Scientist: This site on autophagy-related protein 27 (ATG27) from Vanderwaltozyma polyspora mixes positive charges, negative charges and amides with a few hydrophobic side chains. How does an antibody Fv satisfy them all?

The target sequence is: LKCANNRVLRKYHIDKHSAKKSVARDTPPSKTTEKWYVNPCEEHPADDIYDGCDKSDDICGIVMVDLPVFNKDPFVIKRIEATDMASFTATEESNALVLRYTGISWGQNMVAANIRYFCDKNSNEDEITSSIWANNDISIIIKGPSGCKK

The starting Fv is: VH: QVQLVQSGAEVKKPGSSVKVSCKASGYTFTDYWMNWVRQAPGQGLEWIGIIYPGDSDTRYNAKFQGRVTITVDKSTTTAYMELSSLRSEDTAVYFCARLEYEGWYEAFDIWGQGTTVTVSS VL: DIQMTQSPSSLSASVGDRVTITCKASQSIRSYVAWYQQKPGKAPKFLIYAASSLQSGVPDRFSGSGSGTDFTLTISSLQPEDFATYFCQQYKSYPYTFGQGTKLEIK

A model of the two together, with the target as the first chain:
């Protein structure tokens, strides 16, 4: 009942939505694809989530590399999963609902994730509008109904 | 000091109602969910329902839906549970319990002392 | 509803013994489990949240483990004050449900 009972999250429509996005980047001699899935409340999992993600993940990130010069199939180089094994906090900034996950393990590295939800009253769905790495931290911006107060 | 103090024992006849009170002190009453849980003699714990005193958002166990009403009085920092149409199987100790949470975890961290309700002819 | 099944229903042990109590959920609840201690005539006392995290003030001889459907409460070296009934509780979904309890008695 993480979202239903949380003092911050219960004030928001966040319990009704999930979001996903696939972003391709040119990284010569390769091509990199990042796939993101965000579902912090577990109540509306997407039916068609990316391979390597679990519907119970709060955050799933899959980074794939395509090396066409070497005639190899695309392969996963990074899988980030934030579950109930990670630390979680929810806060409000002036114009955003902010979720922070820490202690996400990837190999010997620790990954943190910051999800910022901005309200878009004109949308029926959450949209991931930004995903930016800084060192081992991922910052994701979501616009949609989840960032709007009830 | 955080504490929950409940009303005294009740003896009731079948078909009647009981209203148990739970006075909260030592914390901000409107910031924490309040639960009601009962325990029949020699039995386990059974959750009845929950209320958020800040806005009276209330949820019930379907087993009790239609017979139970949970309310709060913010001015006296007191929660109430009223159970109607009492039967002998409603004989139990009734507890109020504060819900604490952090991040994605929850627990009933502070409990009242319990109120014994006996339903007999 | 998610059913929580504890075992054993009771056990006898001596001071200094290591004791293990198990709790099984009828479906996956990840780590959304809490443990409580209850002495006769008293309200339950909260011990463990998130399957394995100790509440402040709980002796470190208590530990919890598990994820998914199978959970364990362990007391590494029993003390006289540990003889009580222990309950697991899930908080994954409403209604909150408790195990039937495990009574730990002095041998």
């Amino acid at each position: 009942l993480k979202c239903a009972n949380n003092r911050v999250l219960r004030k928001y429509h966040i319990d009704k939505h999930s979001a996903k996005k696939s972003v391709a980047r040119d990284t010569p001699p390769s091509k990199t694809t990042e796939k993101w899935y965000v579902n912090p409340c577990e109540e509306h999992p997407a039916d068609d989530i990316y391979d390597g993600c679990d519907k119970s993940d709060d955050i799933c990130g899959i980074v794939m590399v395509d090396l066409p010069v070497f005639n190899k199939d695309p392969f996963v180089i990074k899988r980030i999963e934030a579950t109930d094994m990670a630390s979680f906090t929810a806060t409000e900034e002036s114009n955003a609902l902010v979720l922070r996950y820490t202690g996400i393990s990837w190999g010997q590295n620790m990954v943190a994730a910051n999800i910022r939800y901005f309200c878009d009253k004109n949308s029926n769905e959450d949209e991931i509008t930004s995903s930016i790495w800084a060192n081992n931290d991922i910052s994701i911006i979501i616009k949609g109904p989840s960032g709007c107060k009830k | 000091q955080v504490q929950l103090v409940q009303s005294g024992a009740e003896v009731k006849k079948p078909g009647s109602s009981v209203k148990v009170s739970c006075k909260a002190s030592g914390y901000t009453f409107t910031d924490y969910w309040m639960n009601w849980v009962r325990q029949a003699p020699g039995q386990g714990l059974e959750w009845i329902g929950i209320i958020y005193p800040g806005d009276s958002d209330t949820r019930y166990n379907a087993k009790f839906q239609g017979r139970v009403t949970i309310t709060v009085d913010k001015s006296t920092t007191t929660a109430y549970m009223e159970l109607s149409s009492l039967r002998s199987e409603d004989t139990a100790v009734y507890f109020c319990a504060r819900l604490e949470y952090e991040g994605w975890y929850e627990a009933f961290d502070i409990w009242g002392q319990g109120t014994t309700v006996t339903v007999s002819s | 509803d998610i059913q929580m099944t504890q075992s054993p229903s009771s056990l006898s042990a001596s001071v200094g013994d290591r004791v293990t109590i198990t709790c099984k959920a009828s479906q996956s609840i990840r780590s959304y489990v809490a443990w409580y201690q209850q002495k006769p005539g008293k309200a339950p006392k909260f011990l463990i949240y998130a399957a394995s995290s100790l509440q402040s003030g709980v002796p470190d001889r208590f530990s919890g483990s598990g994820s998914g459907t199978d959970f364990t409460l362990t007391i590494s070296s029993l003390q006289p004050e540990d003889f009580a009934t222990y309950f697991c509780q899930q908080y994954k979904s409403y209604p909150y449900t408790f195990g039937q309890g495990t009574k730990l008695e002095i041998k």

Colleague: It needs different chemistry in different places. Heavy Asp55 and Asp57 pair with target Arg10, light Arg30 pairs with target Glu42 and Asp84, and heavy Trp104 lies against target Phe88. Numbering is sequential along each chain. All structures and binding outcomes here are computational estimates, with none measured.

Scientist: What does light Arg30Lys do?

Colleague: It is predicted to be neutral, so the baseline stays. In CDR-L1, lysine keeps both salt bridges, though it loses arginine's packing and its hydrogen bond to the backbone of target Ser56. That suggests the charge is what matters here.

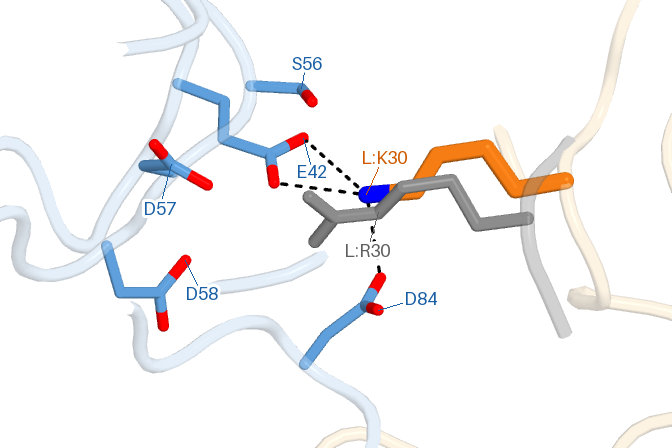
Light Arg30Lys is shown near target Glu42, Ser56 and Asp84, with the old side chain gray, the new one orange and target residues blue. In every panel, a dashed line is a polar contact in that particular model; the description keeps to bonds found in a majority of the models.

Scientist: And heavy Tyr101Phe + Ala107Tyr + Ile110Tyr, in CDR-H3?

Colleague: Predicted affinity is about the same, and none is kept. Without its hydroxyl, heavy residue 101 still rests on target Asn5 and Asn6 but loses its contacts with target Arg7. Neither new tyrosine touches the target consistently.

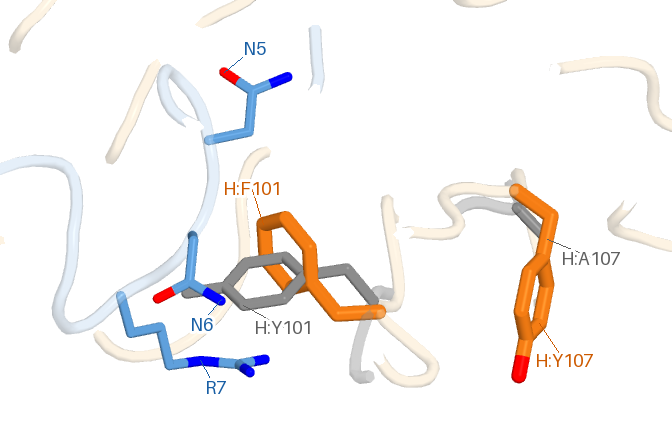
Heavy Tyr101Phe + Ala107Tyr is shown with target Asn5, Asn6 and Arg7.

Scientist: What about heavy Trp104Phe + light Ser31Arg?

Colleague: Predicted affinity increases, and this design becomes the baseline. Phenylalanine gives up the indole's hydrogen bond to the backbone of target Ala86, but adds target Asp58, Thr83 and Tyr101 to its packing against Lys2, Asp84 and Phe88. In CDR-L1, the longer, positive arginine forms a salt bridge with target Asp84 and lies against Met85. Either substitution could be responsible.

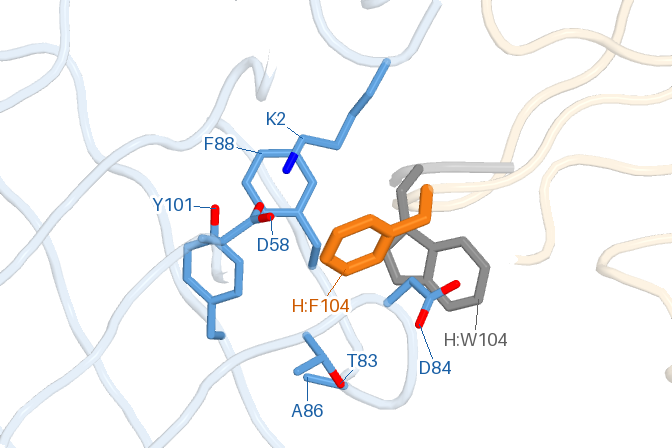
Heavy Trp104Phe is shown among target Lys2, Asp84, Phe88 and Tyr101.

Scientist: How does heavy Tyr52Trp + Phe104Trp compare?

Colleague: The pair is predicted to be tolerated, with no gain, and is dropped. Heavy Trp104 regains its bond to target Ala86 and keeps phenylalanine's neighbours. In CDR-H2, heavy Trp52 holds target Arg10 but loses Arg7, so gains and losses may cancel.

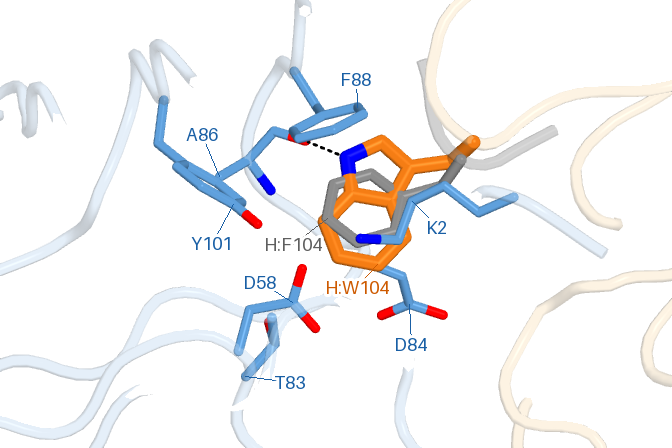
Heavy Phe104Trp is shown with target Ala86, Phe88 and Tyr101.

Scientist: Suppose we take heavy Phe104Trp + light Val33Leu + light Gln55Glu + light Lys92Tyr?

Colleague: Predicted affinity is lower, so the baseline stands. In CDR-L3, light residue 92 trades its backbone hydrogen bond with target Leu1 for contacts with Glu43, while heavy Asp31 and Tyr52 lose contacts with target Arg7. Heavy Trp104 again bonds to target Ala86, and light residues 33 and 55 make no lasting contact. No single substitution can be blamed.

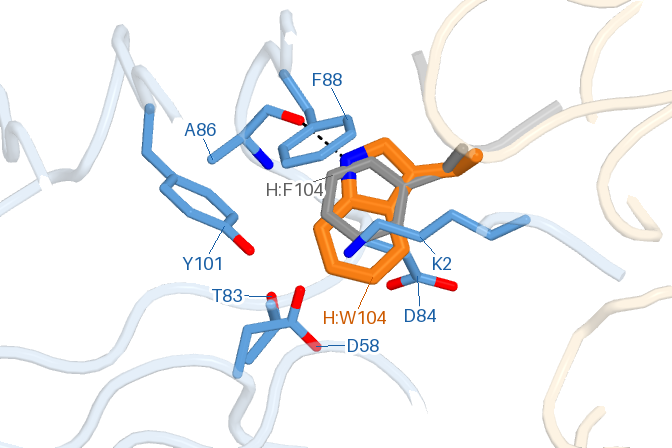
Heavy Phe104Trp is shown beside target Asp84, Ala86 and Phe88.

Scientist: And heavy Tyr52Trp + heavy Phe104Trp + light Ala50Lys?

Colleague: Predicted affinity is probably lower, and nothing carries forward. Both tryptophans keep the existing packing partners, and the lysine in CDR-L2 only grazes target Asp84. Any cost may lie elsewhere: heavy Tyr101 shifts its bonding, heavy Trp33 loses target Arg10, and heavy Leu99 loses target Asn5.

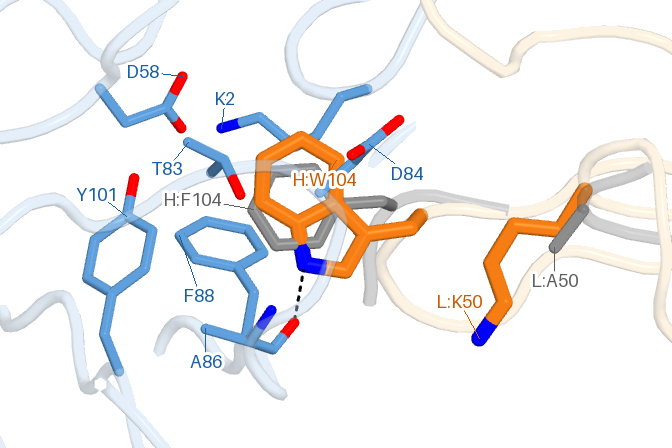
Heavy Phe104Trp + light Ala50Lys is shown with target Lys2, Asp84 and Ala86.

Scientist: What happens with heavy Tyr101Val + light Lys92Tyr?

Colleague: Predicted affinity is slightly higher, and both join the baseline. The compact valine sits against target Asn5, replacing tyrosine's contacts with Asn6 and Arg7. Light Tyr92 this time preserves the backbone bond to target Leu1. Light Arg31 loses its salt bridge with target Asp84, so the contacts don't readily explain the gain.

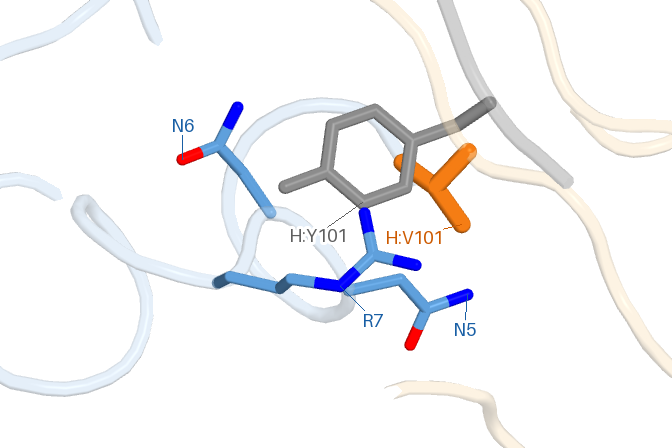
Heavy Tyr101Val is shown beside target Asn5, Asn6 and Arg7.

Scientist: What about heavy Trp33Asn, in CDR-H1?

Colleague: Predicted affinity hardly changes, and tryptophan stays. Asparagine keeps the hydrogen bond to the backbone of target Asn5 but loses the ring's packing against Asn5 and Arg10. Heavy Tyr52 picks up contacts with target Asn5, which may compensate.

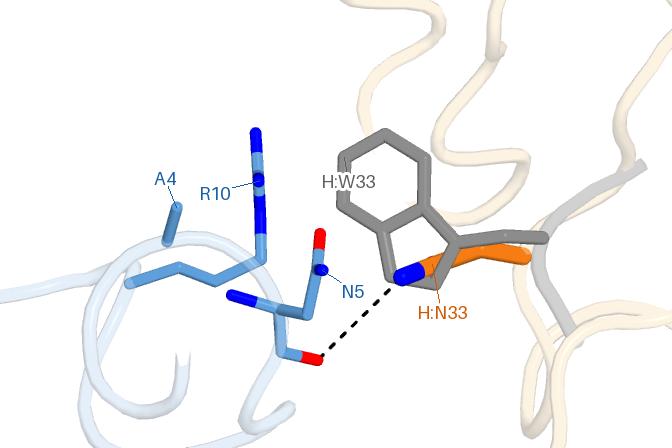
Heavy Trp33Asn is shown with target Ala4, Asn5 and Arg10.

Scientist: And light Ala50Lys alone?

Colleague: It is predicted to be deleterious, so alanine remains. Lysine reaches the backbones of target Asp84 and Ala86, where alanine has no regular contact. However, heavy Glu106 loses packing against target Asn5, and light Arg30 its bond to target Ser56. New hydrogen bonds may not repay the cost of taking a charged group out of water.

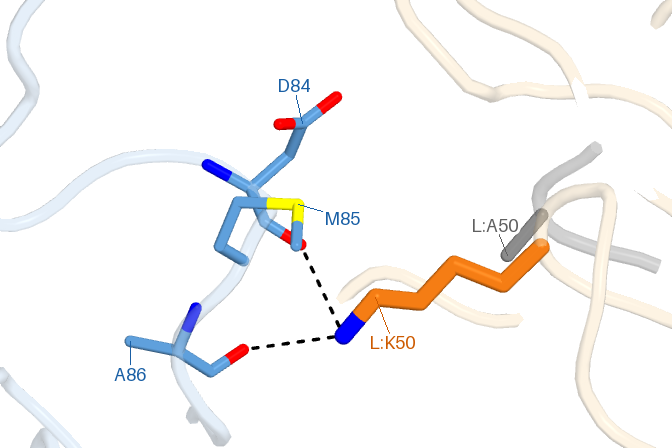
Light Ala50Lys is shown with target Asp84, Met85 and Ala86.

Scientist: How does heavy Phe104Trp + light Val33Leu fare?

Colleague: Predicted affinity decreases, and both are discarded. Tryptophan touches target Asp58 and Thr83, which phenylalanine misses in this baseline, but forms no bond to Ala86. The CDR-L1 leucine has no stable target contact. Extra bulk at either position might disturb the loops, but the contacts don't settle it.

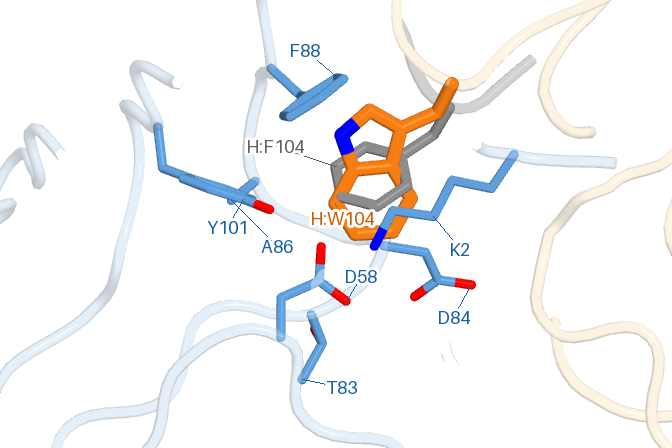
Heavy Phe104Trp is shown among target Asp58, Thr83, Ala86 and Phe88.

Scientist: What does heavy Ala107Tyr do alone?

Colleague: It is predicted to be beneficial and enters the baseline. Neither side chain makes a persistent target contact, but heavy Glu100 gains a salt bridge with target Arg7, while light Arg30 loses its bond to target Ser56. Tyrosine may help position CDR-H3. Any such effect seems to depend on context, since the earlier design containing it is predicted to be neutral.

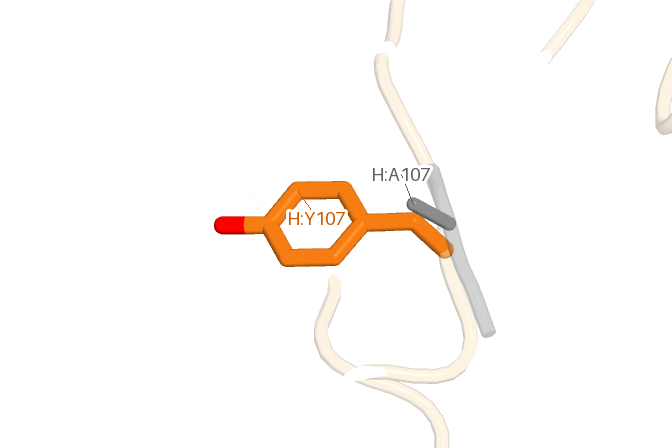
Heavy Ala107Tyr is shown, with no target residue close enough to draw.

Scientist: And heavy Tyr52Trp + light Ala50Lys?

Colleague: Together they are predicted to be neutral, leaving the baseline unchanged. Tryptophan rests against target Arg10 as tyrosine does. Lysine now lies against target Met85 and bonds to its backbone, without an evident net benefit.

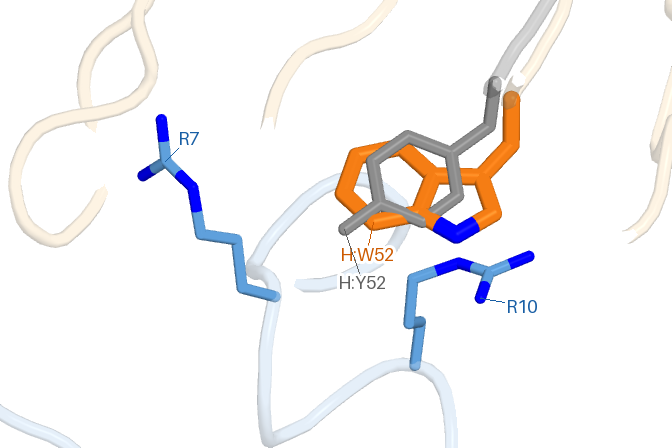
Heavy Tyr52Trp is shown with target Arg7 and Arg10.

Scientist: What about heavy Tyr52Trp by itself?

Colleague: That is predicted to be damaging, so tyrosine stays. The larger ring touches target Arg7 as well as Arg10, yet light Tyr32 loses its packing against target Lys2 and its hydrogen bond to Asp84. In this background, the ring may shift how the whole Fv sits.

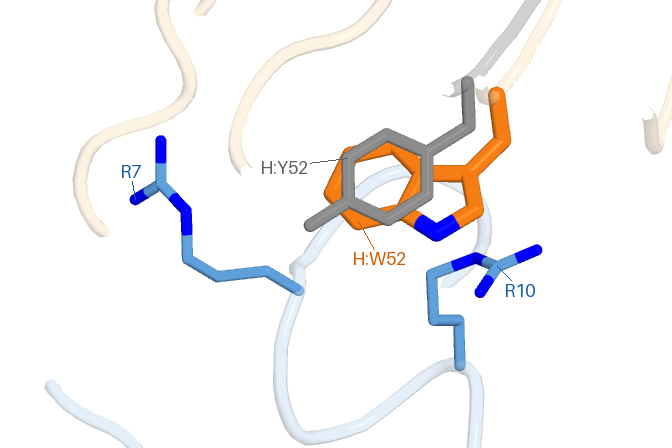
Heavy Tyr52Trp is shown beside target Arg7 and Arg10.

Scientist: And heavy Tyr52Trp + light Val33Leu?

Colleague: Predicted affinity is lower than the baseline's, and neither is kept. Tryptophan retains the contact with target Arg10, and leucine adds none. Light Tyr32 again loses target Lys2 and Asp84, which fits a similar shift.

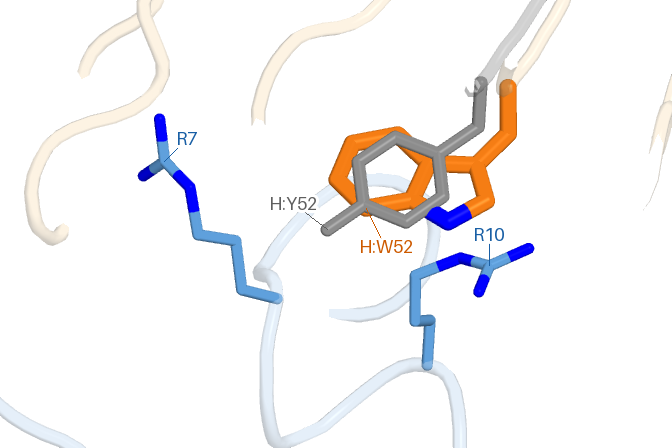
Heavy Tyr52Trp is shown near target Arg7 and Arg10.

Scientist: Which design comes out best overall?

Colleague: The one with heavy Tyr101Val + Trp104Phe + Ala107Tyr and light Ser31Arg + Lys92Tyr. Its predicted affinity is far higher than the starting design's, with moderate confidence in the modelled interface.

Its sequence is: VH: QVQLVQSGAEVKKPGSSVKVSCKASGYTFTDYWMNWVRQAPGQGLEWIGIIYPGDSDTRYNAKFQGRVTITVDKSTTTAYMELSSLRSEDTAVYFCARLEVEGFYEYFDIWGQGTTVTVSS VL: DIQMTQSPSSLSASVGDRVTITCKASQSIRRYVAWYQQKPGKAPKFLIYAASSLQSGVPDRFSGSGSGTDFTLTISSLQPEDFATYFCQQYYSYPYTFGQGTKLEIK

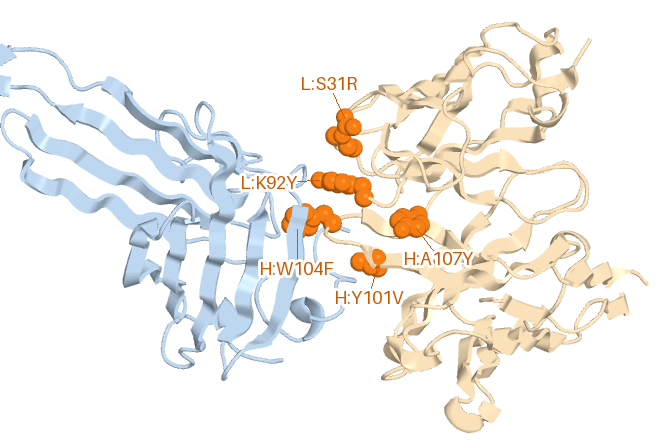
The whole final complex is shown with the target pale blue, the binder pale orange and side chains that differ from the start as orange spheres.

Scientist: So what does this target want from a binder?

Colleague: The predictions favor acids facing its arginines: heavy Asp55 and Asp57 for target Arg10, and heavy Glu100 for target Arg7. Target Asp84 takes a positive charge at light 30 and a hydrogen bond from light Tyr32, while light Arg31 covers target Met85. Heavy Glu106 and light Tyr94 and Tyr96 supply polar partners for target Asn5, and the backbone of light 91 and 92 holds target Leu1.

For packing, they favor phenylalanine at heavy 104 against target Phe88 and Tyr101, and valine at heavy 101, though neither is tested alone. They also favor tyrosine at heavy 52 and, behind the interface, at heavy 107. Heavy 33 accepts tryptophan or asparagine, both hydrogen-bond donors.

They argue against tryptophan at heavy 52 and lysine at light 50, each predicted to be damaging alone although neutral as a pair. Restoring heavy Trp104 or adding light Leu33 brings no predicted gain in any combination tried. Overall, they favor side chains that fit with the rest of the interface over those that merely add local contacts.